# Mutating an antibody Fv against a Nocardia DUF397 protein

The target was a DUF397 domain-containing protein from Nocardia: MSTRFYKSSYSGANNSCVEVAHRSDGVLIQDSKYTGNRSSQPRIRVARSEWPSVLDLAVSRRSGRVGDLTVDVASDGSSILTGPSEAGDKVTLHYTPTEWDAFAKGVVDGEFDLR

The starting Fv, with VH and VL each numbered sequentially, was: VH: EVQLVESGGGLVQPGGSLRLSCAASGFTFSDSRMNWVRQAPGKGLEWVGEIRRSSTGGTTHYAESVKGRFTISRDDSKNSLYLQMNSLKTEDTAVYYCARLNRMKKENDDDGIHKDPWGQGTTVTVSS VL: DIVMTQTPLSLSVTPGQPASISCKSSQSLTLSEDFTALNWVLQKPGQSPQRLIYEASNRLSGVPDRFSGSGSGTDFTLKISRVEAEDVGVYYCMQSLLGYTFGQGTKLEIK

Nothing here was measured; every structure and every effect on binding is a computed prediction.

## CDR-L1, CDR-L3 and CDR-H3

The first design had leucine in place of VH Arg103, tryptophan in place of VL Leu31 and asparagine in place of VL Leu98. Bearing these mutations, the Fv was predicted to bind the target less strongly. They removed a charge from CDR-H3, added bulk to CDR-L1 and made CDR-L3 more polar. Neither this Fv nor the starting one could be placed reliably on the target, so contacts could not explain the result. The starting Fv remained the working design.

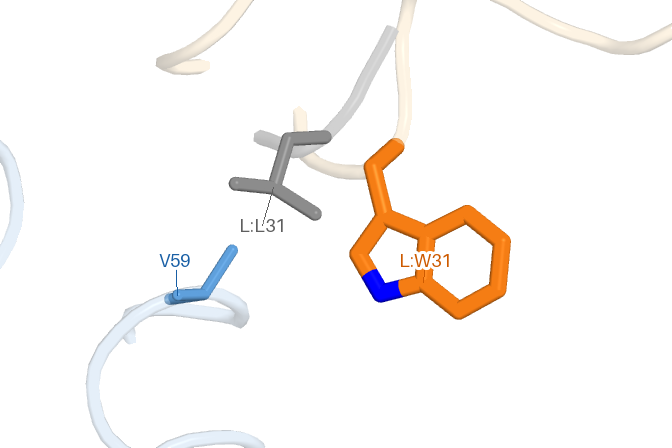
Tryptophan in place of VL Leu31 near target Val59, with the earlier Fv laid onto the new pose, the old side chain gray, the new one orange and the target's residues blue. Throughout, dashed lines are the polar contacts of just the one model drawn; the text follows the consensus of the predictions, so the two can differ.

Next came tryptophan in place of VL Leu97, and the predicted call was reduced binding. This CDR-L3 position stayed hydrophobic but grew much larger. The indole ring may have been too bulky, though the binding mode was too uncertain to tell. Leucine was kept.

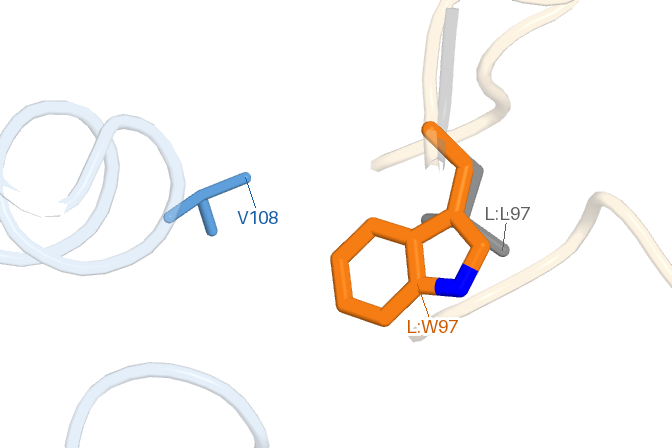
Tryptophan in place of VL Leu97 near target Val108, with the earlier Fv laid onto the new pose.

Relative to the working design, valine in place of VH Lys106, tyrosine in place of VL Ser32 and glutamate in place of VL Asp34 made a poorer predicted binder. CDR-H3 lost a positive charge, while CDR-L1 gained an aromatic ring and a longer acidic side chain. Again there was no trustworthy complex to interpret, and the mutations were dropped.

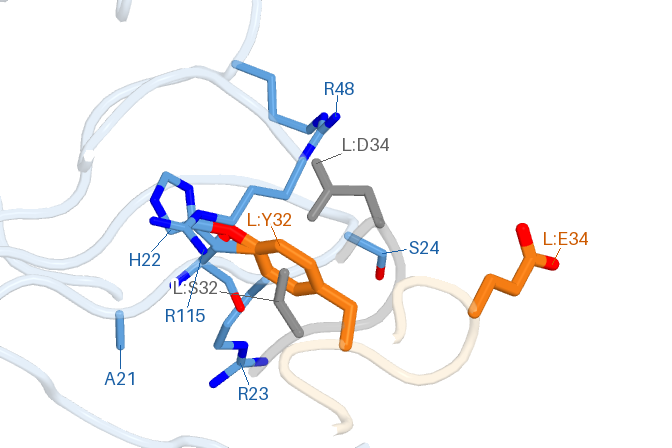
Tyrosine in place of VL Ser32 and glutamate in place of VL Asp34, with target Ala21, His22, Arg23, Ser24, Arg48 and Arg115, and the earlier Fv laid onto the new pose.

With arginine in place of VL Leu98, the Fv was modelled to associate with the target more readily, and a credible pose emerged. From CDR-L3, the arginine formed a salt bridge with target Asp56, hydrogen-bonded to that residue's backbone and rested against target Ser60. Leucine can offer neither charge nor side-chain hydrogen bonds, so arginine plausibly helped locate the loop on this acidic spot of a target helix. This became the working design.

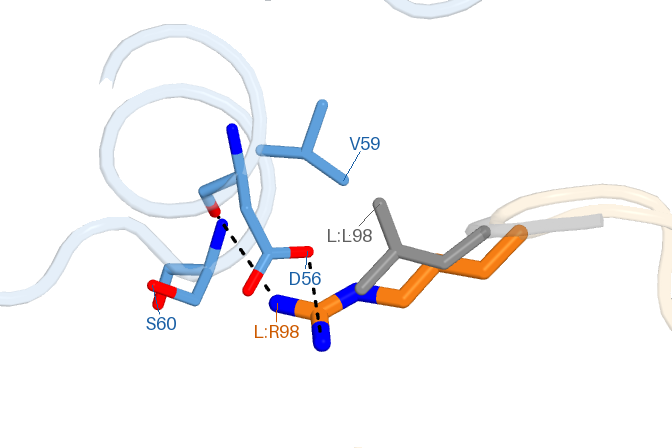
Arginine in place of VL Leu98, with target Asp56, Val59 and Ser60.

## CDR-H2 and CDR-L2

Bearing lysine in place of VH Ser55, histidine in place of VH Thr56 and leucine in place of VH Ile113, the Fv was predicted to bind less strongly. In CDR-H2, the lysine only grazed target Arg115, as serine had. The histidine lay against target Glu111, whereas threonine had brushed target Gly110, Asp113, Leu114 and Arg115. VH position 113, in CDR-H3, made no lasting contact either way.

Elsewhere, VH Arg33 gained packing and a salt bridge with target Asp109, and VH Arg103 settled against target Val108. However, target Tyr10 lost its hydrogen bond from VH Arg103 and its contact with VL Phe35, and VL Arg98 lost its bond to the target Asp56 backbone. These losses may have outweighed the gains, and the design was set aside.

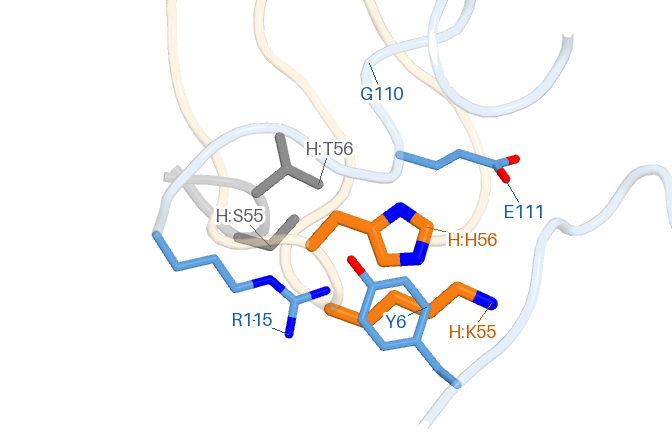
Histidine in place of VH Thr56 and lysine in place of VH Ser55, with target Tyr6, Gly110, Glu111 and Arg115.

For phenylalanine in place of VL Leu60, the predicted call was sharply reduced binding. This CDR-L2 leucine had no persistent contact with the target, yet the mutant could no longer be placed with confidence. The contacts did not explain this, although the larger ring might have disturbed the Fv's own packing. Leucine stayed.

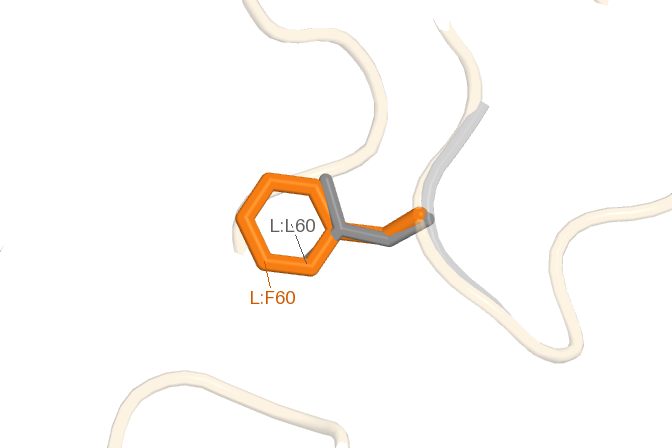
Phenylalanine in place of VL Leu60, laid onto the earlier pose, with no target residue close enough to draw.

## CDR-L1 and its neighbours

Relative to the working design, glycine in place of VL Ser32 made a far poorer predicted binder. The serine, in CDR-L1, had hydrogen-bonded to target Asp101 and Lys105, which lie a helical turn apart. A hydroxyl suits such a pair because it can both donate and accept. Glycine removed that group and probably loosened the loop. No reliable pose remained, and the mutation was discarded.

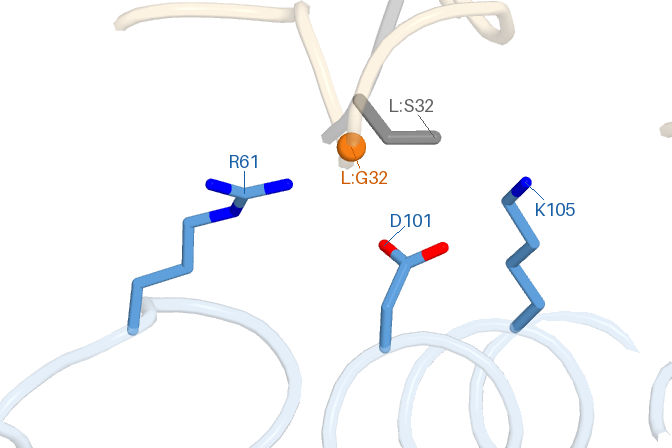
Glycine in place of VL Ser32, with target Arg61, Asp101 and Lys105.

The design with asparagine in place of VL Ser32 was modelled to associate far less readily than the working design. An amide can also donate and accept hydrogen bonds, but the binding mode again became uncertain. Polarity alone was apparently insufficient, perhaps because the larger group could not fit beside target Asp101 and Lys105. Serine was retained.

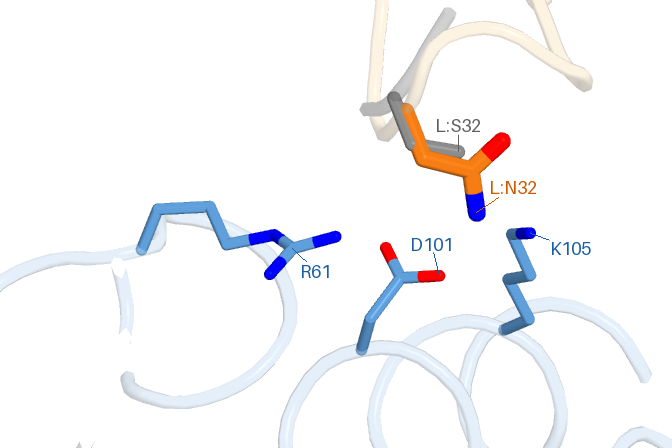
Asparagine in place of VL Ser32, laid onto the earlier pose, with target Arg61, Asp101 and Lys105.

Bearing glutamate in place of VH Lys115, leucine in place of VL Arg98 and isoleucine in place of VL Tyr100, the Fv was predicted to bind with about unchanged strength. The restored leucine gave up arginine's contacts with target Asp56 and Ser60 and leaned on target Val59 instead. A close approach of like charges, between VL Asp34 and target Asp101, also disappeared. VH position 115 in CDR-H3 and VL position 100 in CDR-L3 had no regular target partner before or after.

The arginine was thus dispensable in this setting, possibly because hydrophobic contact and reduced repulsion compensated. The working design stayed as it was, keeping VL Arg98.

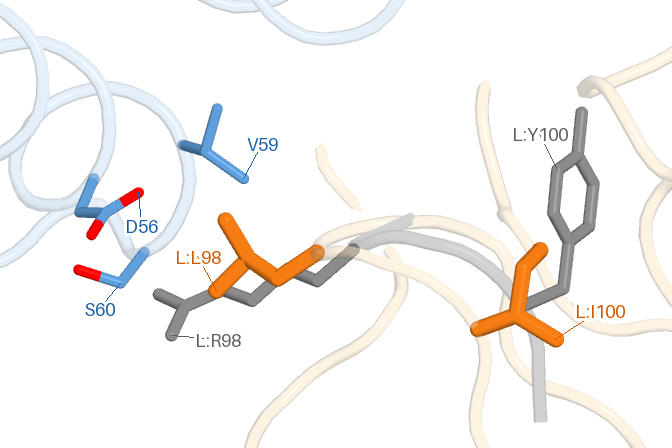
Leucine in place of VL Arg98 and isoleucine in place of VL Tyr100, with target Asp56, Val59 and Ser60.

Another design combined phenylalanine in place of VH Arg52, tyrosine in place of VH Arg103 and lysine in place of VL Leu31. The predicted call was greatly reduced binding. VH Arg52 had lain against target Gly110 and paired with target Asp113, while VH Arg103 had a salt bridge to target Asp109 and a hydrogen bond to target Tyr10. VL Leu31 had nestled among target Val59, Arg61, Ala104 and Lys105, its backbone hydrogen-bonded to that arginine.

Neutral rings cannot form salt bridges, and lysine would bring positive charge into a hydrophobic patch with basic edges. Any of these changes could have caused the accompanying loss of a dependable pose, and none was kept.

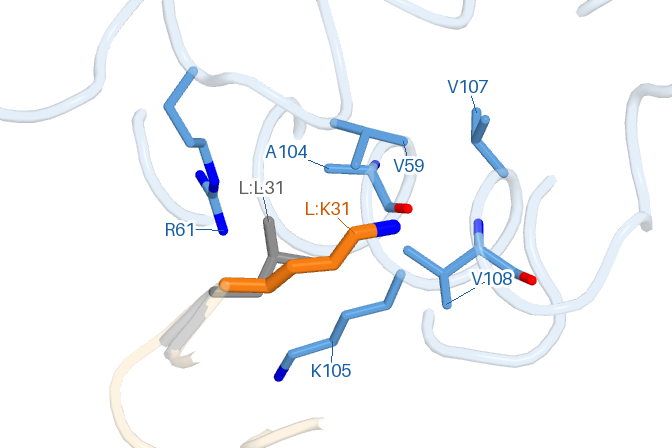
Lysine in place of VL Leu31, laid onto the earlier pose, with target Val59, Arg61, Ala104, Lys105, Val107 and Val108.

Compared with the working design, glutamate in place of VL Ser32 made a much poorer predicted binder. A carboxylate might have paired with target Lys105, but it would also repel target Asp101 and need more room. The pose became unreliable, and serine stayed. Together, the replacements suggested that this site needed both small size and a hydroxyl.

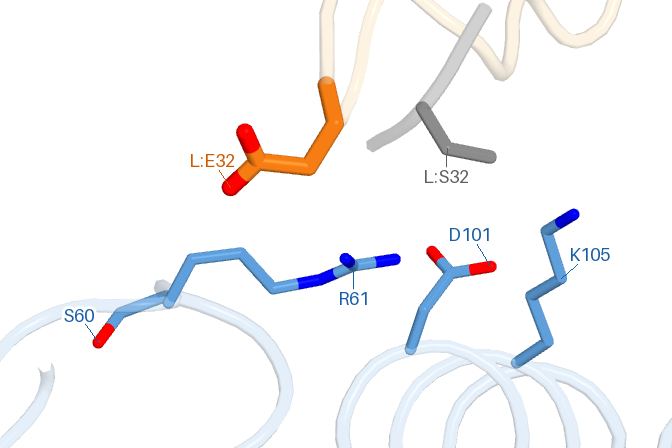
Glutamate in place of VL Ser32, with target Ser60, Arg61, Asp101 and Lys105.

## CDR-H2 and the rim of the interface

With histidine in place of VH Thr56, serine in place of VH Asn108 and serine in place of VH Asp111, the Fv was modelled to associate far more readily. Where threonine had only skimmed the target's C-terminal loop, the broader histidine ring sat against target Gly110 and Glu111. VH Thr59 gained contact with target Asp113, although VL Arg98 lost its hydrogen bond to the target Asp56 backbone.

Neither CDR-H3 position touched the target consistently before or after, but the serines may have altered that loop's shape or eased the approach to an acidic surface. Histidine had also appeared in an earlier design with weaker predicted binding, so it could not take the credit alone. All three mutations entered the working design.

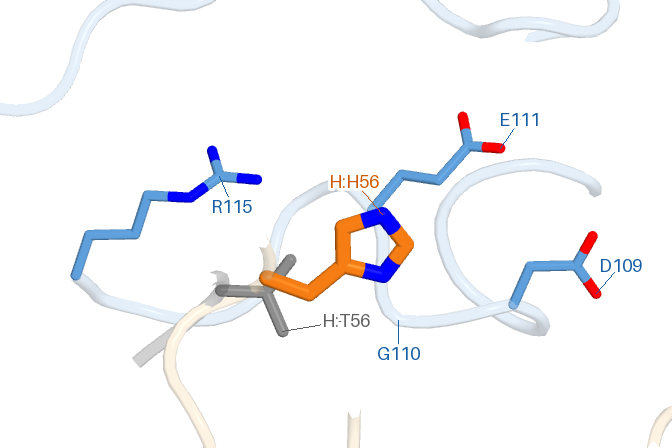
Histidine in place of VH Thr56, with target Asp109, Gly110, Glu111 and Arg115.

Bearing lysine in place of VH Ser55, alanine in place of VH Gly112 and valine in place of VL Tyr100, the Fv was predicted to bind less strongly than the new working design. VH position 55 kept its backbone hydrogen bond to target Arg115, and the other sites, in CDR-H3 and CDR-L3, formed no stable target contacts. Lysine near an arginine could be unfavorable, but the contacts showed no clear cause. The design was dropped.

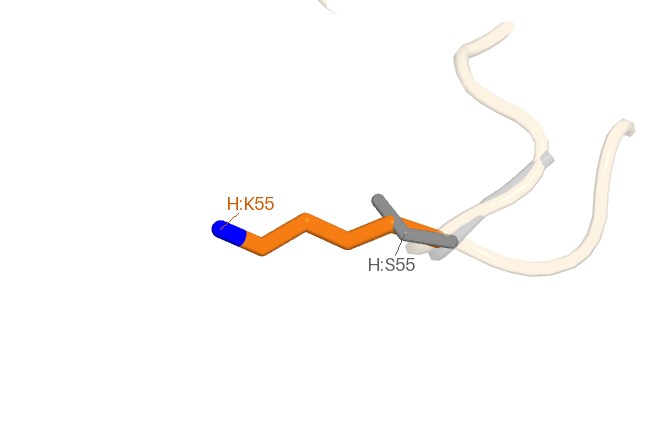
Lysine in place of VH Ser55, with no target residue close enough to draw.

Then came lysine in place of VH Arg53, leucine in place of VH Ile113 and valine in place of VL Tyr100, for which the predicted call was reduced binding. None of these positions, in CDR-H2, CDR-H3 and CDR-L3 respectively, engaged the target steadily in either form. VH His56 even gained a hydrogen bond to the target Asp109 backbone. The contacts therefore left the decline unexplained, and the working design stood.

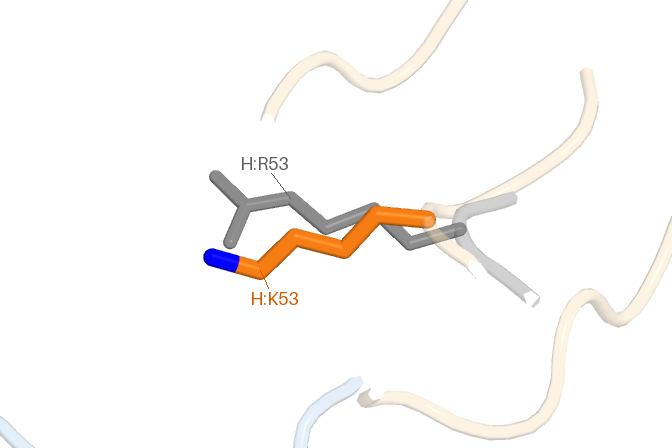
Lysine in place of VH Arg53, with no target residue near enough to show.

Relative to the working design, lysine in place of VH Ser55, alanine in place of VL Glu33 and phenylalanine in place of VL Leu60 made a far poorer predicted binder. Of the original residues, only the serine had a lasting contact, through its backbone to target Arg115; the CDR-L1 glutamate and CDR-L2 leucine had none. The mutant lacked a credible pose and was discarded. Phenylalanine was a reasonable suspect, having had a similar effect alone.

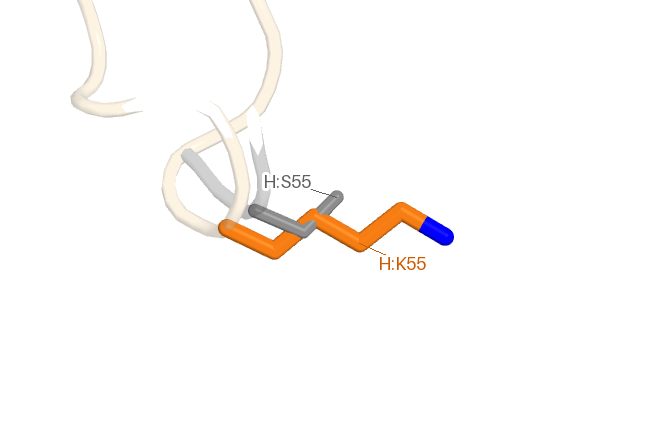
Lysine in place of VH Ser55, laid onto the earlier pose, with no target residue close enough to draw.

The design with leucine in place of VH Ile113, phenylalanine in place of VL Leu60 and valine in place of VL Ser96 was modelled to associate far less readily. The CDR-L3 serine had lightly touched target Val108, while the other residues had no steady partner on the target. Branched valine may have crowded the loop, but the pose became uncertain in every design carrying VL Phe60, so that explanation was not required. These mutations were not kept.

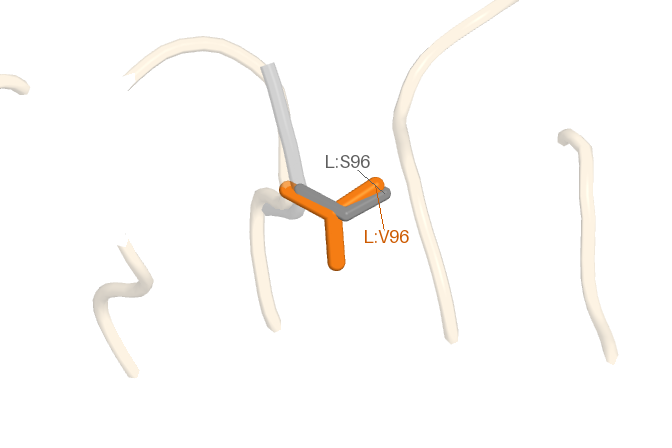
Valine in place of VL Ser96, laid onto the earlier pose, with no target residue near enough to show.

## The whole interface

The best design overall carried arginine in place of VL Leu98, histidine in place of VH Thr56, and serines in place of VH Asn108 and VH Asp111. It was predicted to bind far better than the starting Fv, with moderate confidence in the modelled interface.

Its sequence was: VH: EVQLVESGGGLVQPGGSLRLSCAASGFTFSDSRMNWVRQAPGKGLEWVGEIRRSSHGGTTHYAESVKGRFTISRDDSKNSLYLQMNSLKTEDTAVYYCARLNRMKKESDDSGIHKDPWGQGTTVTVSS VL: DIVMTQTPLSLSVTPGQPASISCKSSQSLTLSEDFTALNWVLQKPGQSPQRLIYEASNRLSGVPDRFSGSGSGTDFTLKISRVEAEDVGVYYCMQSLRGYTFGQGTKLEIK

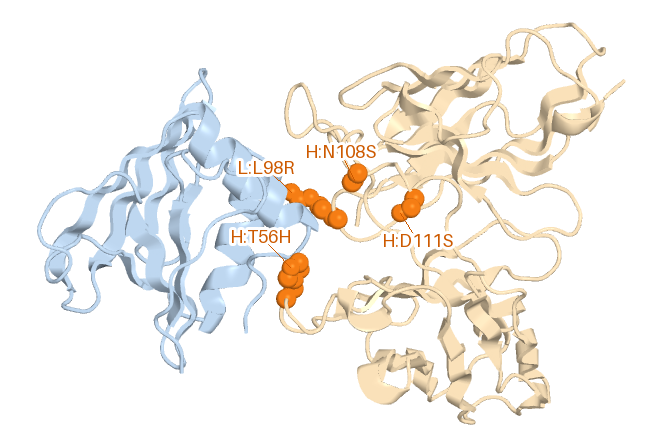
The whole final complex, with the target pale blue, the Fv pale orange and the side chains that differ from the start as orange spheres.

On the target's helices, the predictions favor hydrophobic VL side chains bordered by well-placed polar ones. VL Leu31 and Leu97 together covered the patch around target Val59, Ala104 and Val108, and VL Phe35 lay against target Tyr10, Lys105 and Val108. The clearest preference is for serine at VL position 32, which retained its hydrogen bond to target Asp101. VL Asp34 paired with target Lys105, at the price of sitting near target Asp101. Arginine is favored at VL position 98, opposite target Asp56, although leucine did about as well alongside other mutations.

Toward the target's acidic C-terminal stretch, the predictions favor basic and polar VH side chains: VH Arg52 and Thr59 at target Asp113, VH Arg103 at target Asp109 and Tyr10, and VH Arg33 at the target Val108 backbone. VH Lys105 against target Tyr10 and the VH Ser55 backbone at target Arg115 completed this surface. VH His56 is favored as a set with VH Ser108 and Ser111.

The predictions argue against replacing VL Ser32, against tryptophan at VL position 97, and against phenylalanine at VL position 60, even though that site lay outside the contact surface. With less certainty, because these changes came only in combinations, they also disfavor aromatic replacements for VH Arg52 and Arg103, charge or extra bulk at VL position 31, lysine at VH position 55, leucine at VH position 113 and valine at VL position 100.